User: The target is prefoldin subunit beta from unclassified Methanosphaera, and the binder is a 94-residue minibinder.
Target sequence: MDMPQNVQEQLNQFQQVQQQAQSIAMQKQTVTLQINEAKKALDELSKTDDDRDVYRTSGPLLIKTTKADSESELKDNIEMLEIRQKTIEKQEKRIASRLEELQESLQSAMNQMQQ
Starting binder, the initial reference: SPAPPTIDLSGGGEKVVKLSKKRFEMLKVLVESLLKDEPNASVKVTKKDGKDVLTVRIGNQPVIVIKIDDDDEDEDNSLVLAILIALIAVLNQQ

Co-folded model of the target and the binder:
Amino acid sequence: MDMPQNVQEQLNQFQQVQQQAQSIAMQKQTVTLQINEAKKALDELSKTDDDRDVYRTSGPLLIKTTKADSESELKDNIEMLEIRQKTIEKQEKRIASRLEELQESLQSAMNQMQQ
Amino acid sequence: SPAPPTIDLSGGGEKVVKLSKKRFEMLKVLVESLLKDEPNASVKVTKKDGKDVLTVRIGNQPVIVIKIDDDDEDEDNSLVLAILIALIAVLNQQ
Repeated sequence: MDMPQNVQEQLNQFQQVQQQAQSIAMQKQTVTLQINEAKKALDELSKTDDDRDVYRTSGPLLIKTTKADSESELKDNIEMLEIRQKTIEKQEKRIASRLEELQESLQSAMNQMQQ
Repeated sequence: SPAPPTIDLSGGGEKVVKLSKKRFEMLKVLVESLLKDEPNASVKVTKKDGKDVLTVRIGNQPVIVIKIDDDDEDEDNSLVLAILIALIAVLNQQ
């Protein structure tokens, strides 16, 4: 394998990992917005009377429910989303480390190309 | 010769990067290889003031212009790699 082809292969690998980094960043943004939306709903719900009519969406439907059930569902969703957020953050860190490793490998390969 | 307007800021002006001759030649080889099969990209080498200038265009993105700086004897590949990474980011957006 000649040196320009070796560097080209590593550039291609870097490109693939960079695409993964972009995808994970988008997933992180989406989950963060979902958490913030759920926390806002929970905060607003905490300010209402216990006997107030509460509605939730289910596809095209509005379904009557209670404050207590809605609070429980929101808390469960937030917990699930925060676990997913932690997983996404770990993946993001791993991808960043791999990009750093590929960047170092690319620099080494480019140095050898000059020889 | 008269100096042309050096920067076109309308619609995404050009990006100018200066490299030592050694780094320029390395970047030229790698960019030509990277963009070889990219139908929306072009790589051109022209002369300006007796020196090679590498011009890279990808889709509708701002033109990237790489020039030789004879006073730069830096052996650091970091700038070459940064340019390649930036080009990859542009390609991934296409």
Every structure and every outcome discussed here is computed, not measured. In the first design, the binder's helix 1 carries M26S. How does it fare?

Expert: M26S comes out behind in the prediction, so the reference is unchanged. In the reference, binder M26 packs against target M110 and Q114. S26 keeps Q114, adding a hydrogen bond to it, but loses M110. The binder also shifts: L30 leaves target V7 and I85 leaves Q103, while P4 gains F14. A likely reason is that small, polar serine cannot replace methionine's greasy bulk beside M110.

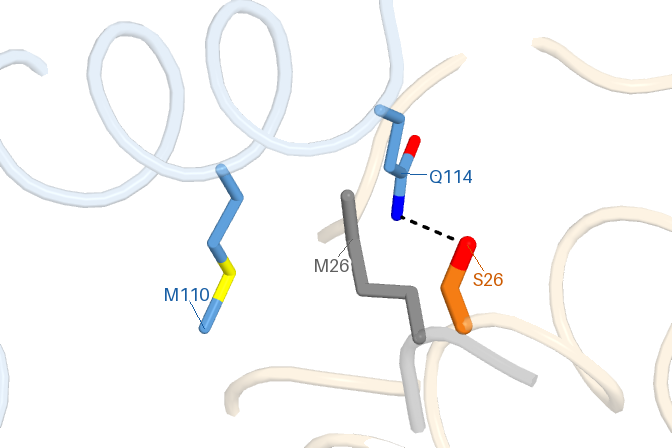
M26S close up, with the old side chain in gray, the new one in orange and target residues M110 and Q114 in blue. In every panel, a dashed line is a polar contact in that particular model; only those that persist from model to model count as bonds in the text.

User: On that same reference, what does I85F do in helix 2?

Expert: The substitution is predicted to be neutral, and the reference stays. Binder I85 lies against target F14 and Q103; F85 keeps both and reaches L106 as well. Elsewhere, binder S78 loses its hydrogen bond to target Q107. The larger aromatic ring seems to suit this mostly hydrophobic patch, and its extra contact may be offset by the lost hydrogen bond.

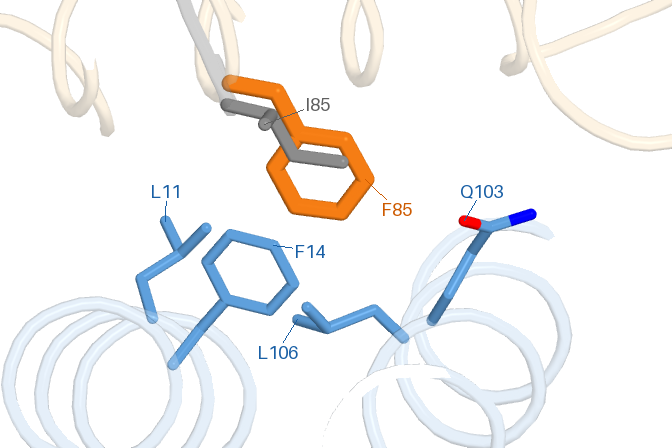
I85F beside target residues L11, F14, Q103 and L106.

User: The next design joins one substitution in each helix: V29L + L84Y. What happens?

Expert: Computed binding goes down sharply, and the reference holds. In it, V29 has no lasting contact with the target, while L84 packs on target L11. With both substitutions the prediction gives no dependable placement for the binder, so there are no new contacts to interpret. Nor can this design say which of the two does the damage.

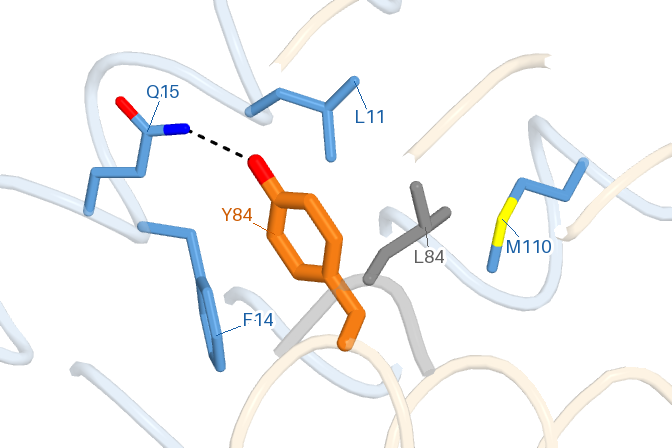
L84Y, with target residues L11, F14, Q15 and M110.

User: What if position 84 alone is changed, by L84R?

Expert: L84R is predicted to be strongly deleterious, leaving the reference as it was. L84 normally rests on target L11, and with arginine there the binder again has no reliable modelled position. The probable problem is charge: a long, positively charged side chain is a poor partner for a leucine.

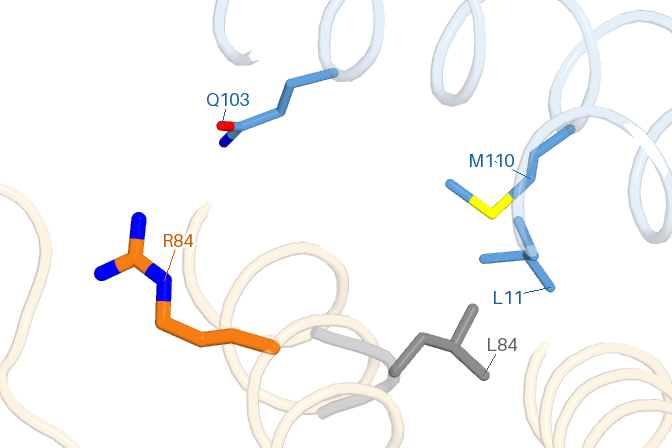
L84R laid onto the earlier design's pose, near target residues L11, Q103 and M110.

User: Further along helix 2, how does I88P do?

Expert: It comes out behind, and the reference does not change. Binder I88 packs on target L11, F14 and Q15, whereas P88 touches only Q15. The binder shifts, I85 loses target Q103, and L30 picks up target P4. Proline offers less hydrophobic surface than isoleucine and fits poorly within a helix, which may explain both the lost contacts and the shift.

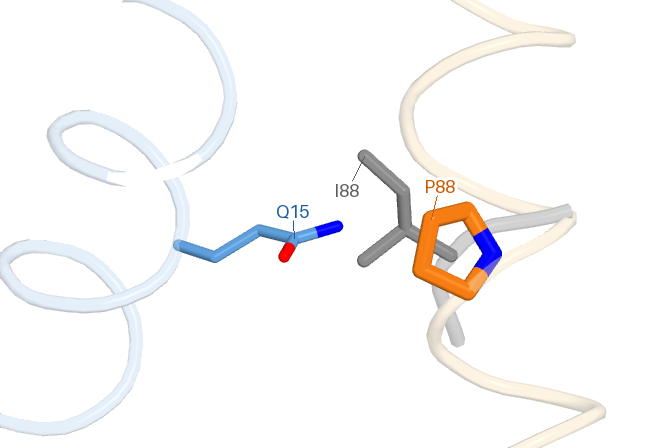
I88P, with the old binder laid onto the new pose, beside target residue Q15.

User: Back in helix 1, position 26 could take a long, charged side chain instead. What does M26K do?

Expert: Computed binding goes down, so M26 stays in the reference. K26 still packs on target Q114, and its side chain hydrogen-bonds to the backbone of M110, but the packing of M26 on M110 is gone. Binder L30 trades target V7 for M3, and S33 also gains M3. As with serine, the new hydrogen bond does not appear to repay the lost hydrophobic packing; here a charge is added too.

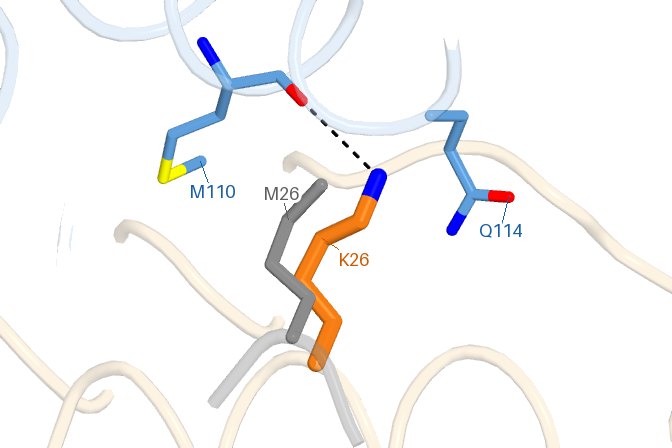
M26K, with target residues M110 and Q114.

User: Now a pair: E75D, in the loop before helix 2, + N92D, near the end of that helix. How does this design do?

Expert: It falls far behind in the prediction, and the reference is kept. E75 only grazes target Q114, but N92 both packs on and hydrogen-bonds to target Q19. The paired design has no trustworthy modelled pose, so the fate of those contacts is unknown. N92D brings a negative charge to a position that was making a neutral polar contact, which makes it a suspect, but the pair alone cannot settle the matter.

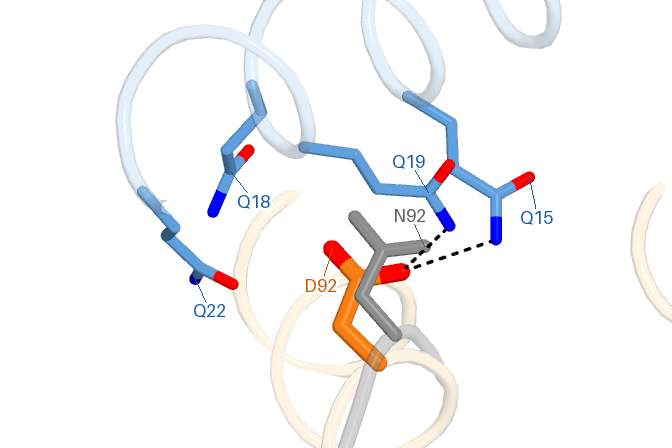
N92D, near target residues Q15, Q18, Q19 and Q22.

User: What about reversing a charge in helix 1, with R23E?

Expert: R23E is predicted to be beneficial, and it joins the reference. The contacts do not show why: R23 makes only a marginal contact with target Q114, and E23 has no steady contact at all. The gain therefore cannot be credited to a new interaction at this position.

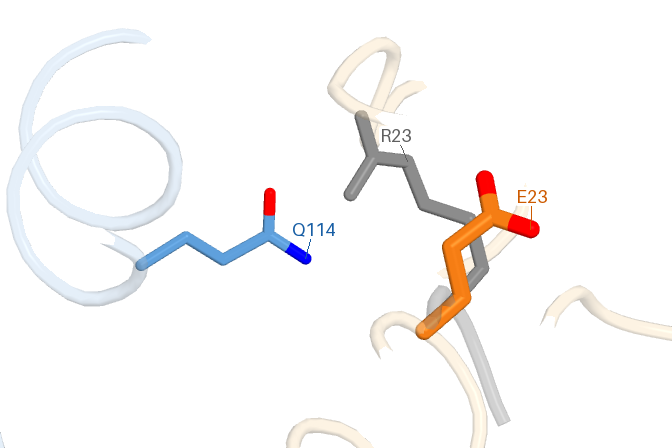
R23E, with target residue Q114.

User: With R23E in place, what does A89V do in helix 2?

Expert: This design comes out ahead, so the reference now carries R23E and A89V. A89 has no steady contact with the target, while V89 packs on target Q18. Nearby, the side chain of binder N92 gains a hydrogen bond to the backbone of target Q15. Valine's slightly greater bulk probably fills space that alanine leaves open.

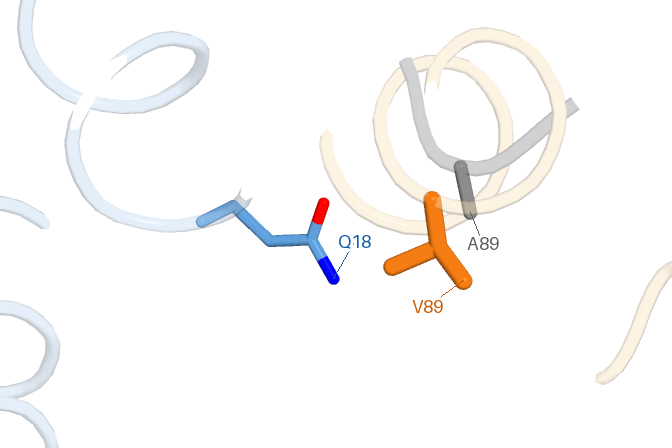
A89V, beside target residue Q18.

User: On this updated reference, L30Y places an aromatic residue in helix 1. What is the result?

Expert: The prediction shows essentially no change, and L30 is retained. L30 packs on target V7, L11 and M110. Y30 keeps V7 and M110, loses L11, and adds M3 and P4. Around it, V29 gains target D2, but M26 loses M113 and L84 loses L11. The larger ring apparently wins some contacts at the expense of others, for no net benefit.

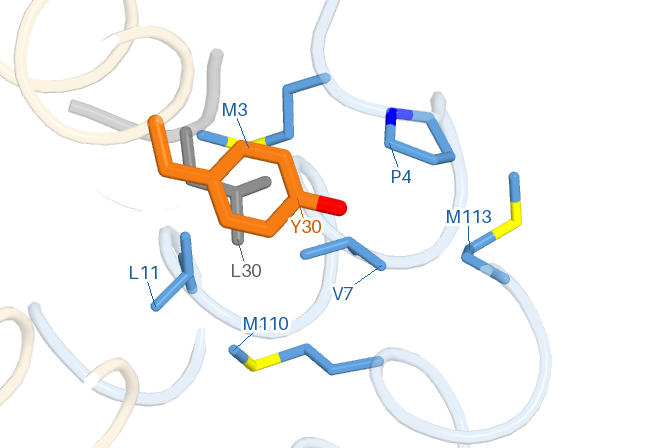
L30Y, among target residues M3, P4, V7, L11, M110 and M113.

User: And the other aromatic at that position, L30F?

Expert: L30F is predicted to be strongly deleterious, and the reference stands. Yet F30 still packs on target V7 and M110 and gains M3 and M113, giving up L11, while M26 loses M113. These contacts look much like those of Y30, so they do not explain why phenylalanine fares so much worse than tyrosine.

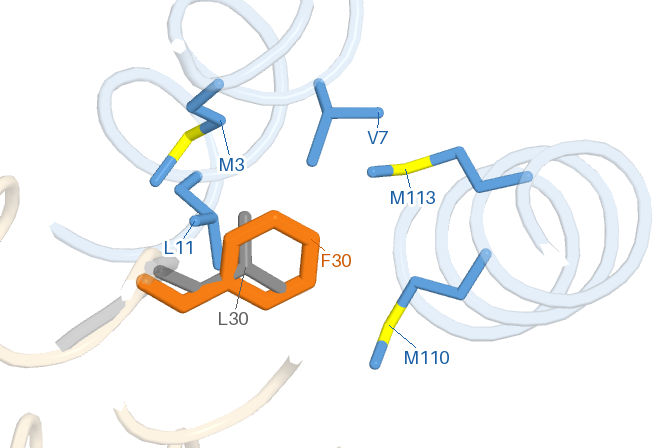
L30F, with target residues M3, V7, L11, M110 and M113.

User: Next is P4L, in the binder's N-terminal loop, + S33Y, in helix 1. Where does that design land?

Expert: Computed binding goes up, and both substitutions enter the reference. L4 packs on target Q103, just as P4 did. Position 33 changes more: S33 has a hydrogen bond to target Q8, while Y33 packs on M3, Q8, L11 and N12 and hydrogen-bonds to N12. V29 gains target M1, but L30 gives up V7 and L11, and N92 loses its hydrogen bond to Q15. Tyrosine, being both aromatic and polar, seems suited to this mixed surface, although the gain belongs to the pair.

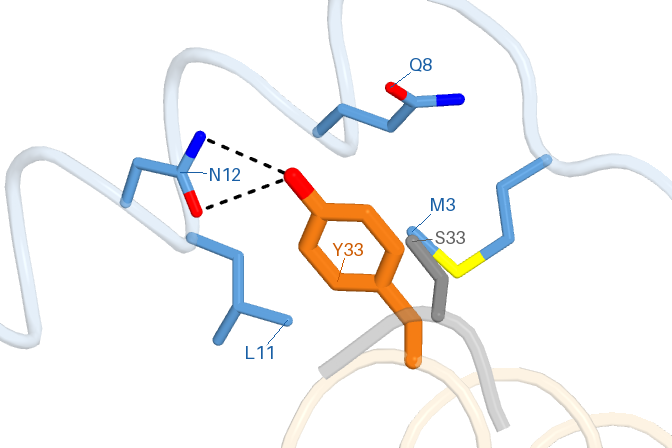
S33Y, with target residues M3, Q8, L11 and N12.

User: Keeping L4, what does Y33R do?

Expert: The design drops far behind, so Y33 remains. R33 packs on target P4 and Q8, losing M3, L11 and N12 along with the hydrogen bond to N12. V29 loses target M1 and M3, and L30 exchanges M3 for V7. Some contacts appear elsewhere: N77 hydrogen-bonds to the backbone of target M110, and L84 packs on M110. Arginine is long and polar but lacks the aromatic ring, and its charge may suit M3 and L11 poorly.

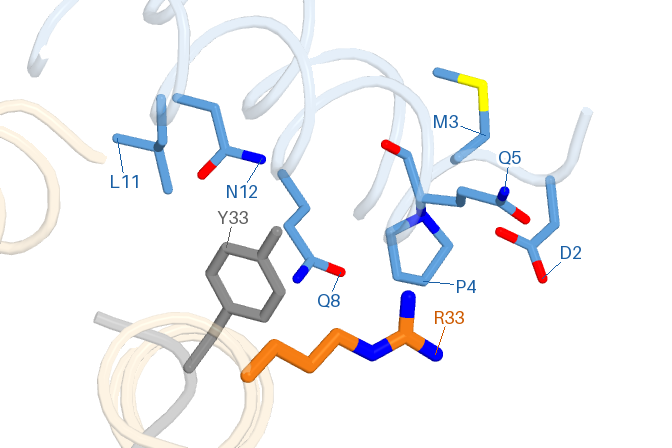
Y33R, near target residues D2, M3, P4, Q5, Q8, L11 and N12.

User: At the end of helix 2, how does Q93H fare?

Expert: Q93H is predicted to be strongly deleterious, and the reference is unchanged. Q93 has only a fleeting contact with target Q22, and the histidine design yields no pose firm enough to read. So slight a contact does not account for so large a loss, and the cause remains open.

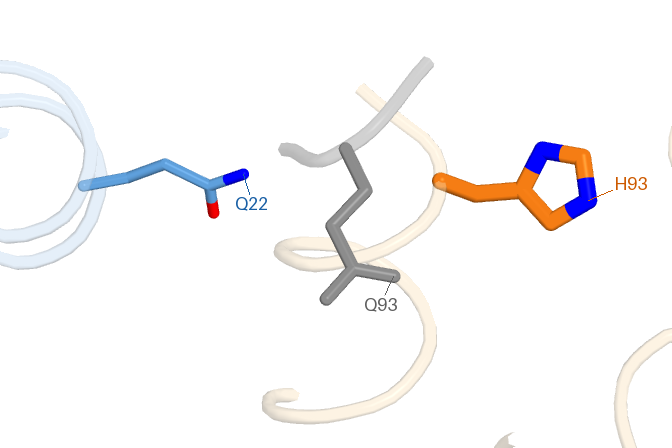
Q93H laid onto the earlier design's pose, with target residue Q22.

User: What does E75D do without N92D beside it?

Expert: Alone, E75D is neutral in the prediction, and E75 is kept. E75 has no steady contact in the current reference; D75 just brushes target N111 and Q114, and N92 regains its side-chain hydrogen bond to the backbone of Q15. Both residues carry the same negative charge, which may be why little changes. This points to N92D as the likelier cause of the paired design's loss, although the reference has changed since then.

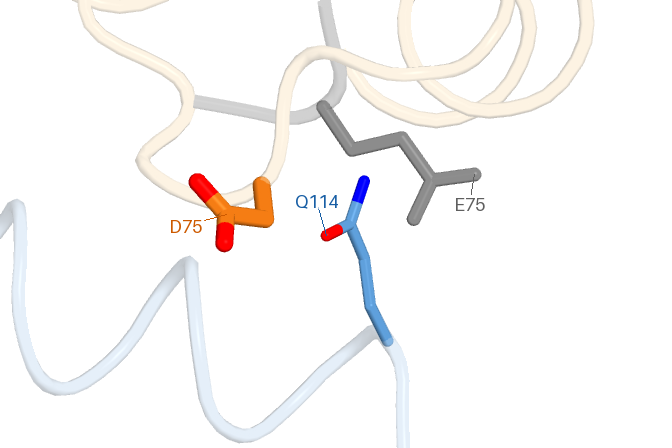
E75D, beside target residue Q114.

User: And L84Y, now without V29L?

Expert: L84Y comes out behind, so L84 stays. Y84 keeps target L11 and even adds F14, while L30 gains L11 and L81 gains Q103. In exchange, L30 loses M3, V80 loses M110 and I85 loses Q103. The bulkier, more polar tyrosine may disturb the packing around it. L84Y thus looks harmful in its own right, while V29L remains untested alone.

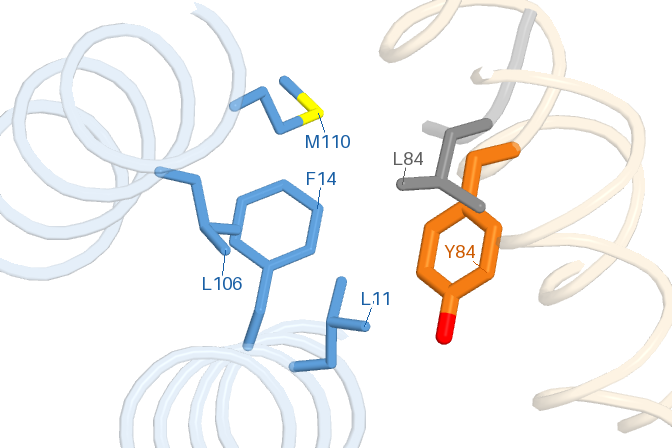
L84Y, with target residues L11, F14, L106 and M110.

User: Which design is the overall best, then, and what does this target want from a binder?

Expert: The best is the reference carrying P4L, R23E, S33Y and A89V, which is predicted to be far better than the start.
Its sequence: SPALPTIDLSGGGEKVVKLSKKEFEMLKVLVEYLLKDEPNASVKVTKKDGKDVLTVRIGNQPVIVIKIDDDDEDEDNSLVLAILIALIVVLNQQ

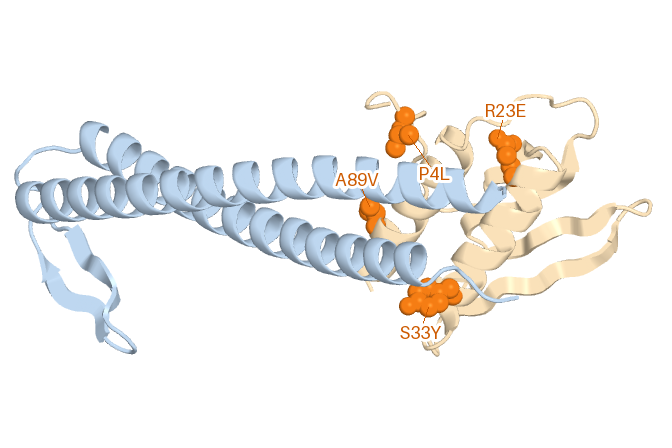
The whole final complex, with the target in pale blue, the binder in pale orange and the side chains that differ from the start as orange spheres.

The predictions favor two binder helices that set hydrophobic side chains against the target's methionines, leucines and F14, with polar groups meeting its many glutamines. In helix 1, position 26 favors methionine, which packs on M110, M113 and Q114; serine and lysine both fall behind. Position 30 accepts leucine or tyrosine but not phenylalanine, for reasons the contacts leave unclear. Position 33 favors tyrosine over arginine, though its advantage over serine was seen only together with P4L.

In helix 2, L84 belongs against L11, and both arginine and tyrosine are best avoided there. Position 85 takes isoleucine or phenylalanine, position 88 favors isoleucine over proline, and valine at 89 adds packing on Q18. Keep N92 near Q19, since aspartate there is suspect, and keep Q93 rather than histidine. N77 and S78 hydrogen-bond to target N111, Q114 and Q107 in the final model, but neither was varied. Glutamate at 23 is favored without a visible reason, and position 75 accepts either glutamate or aspartate.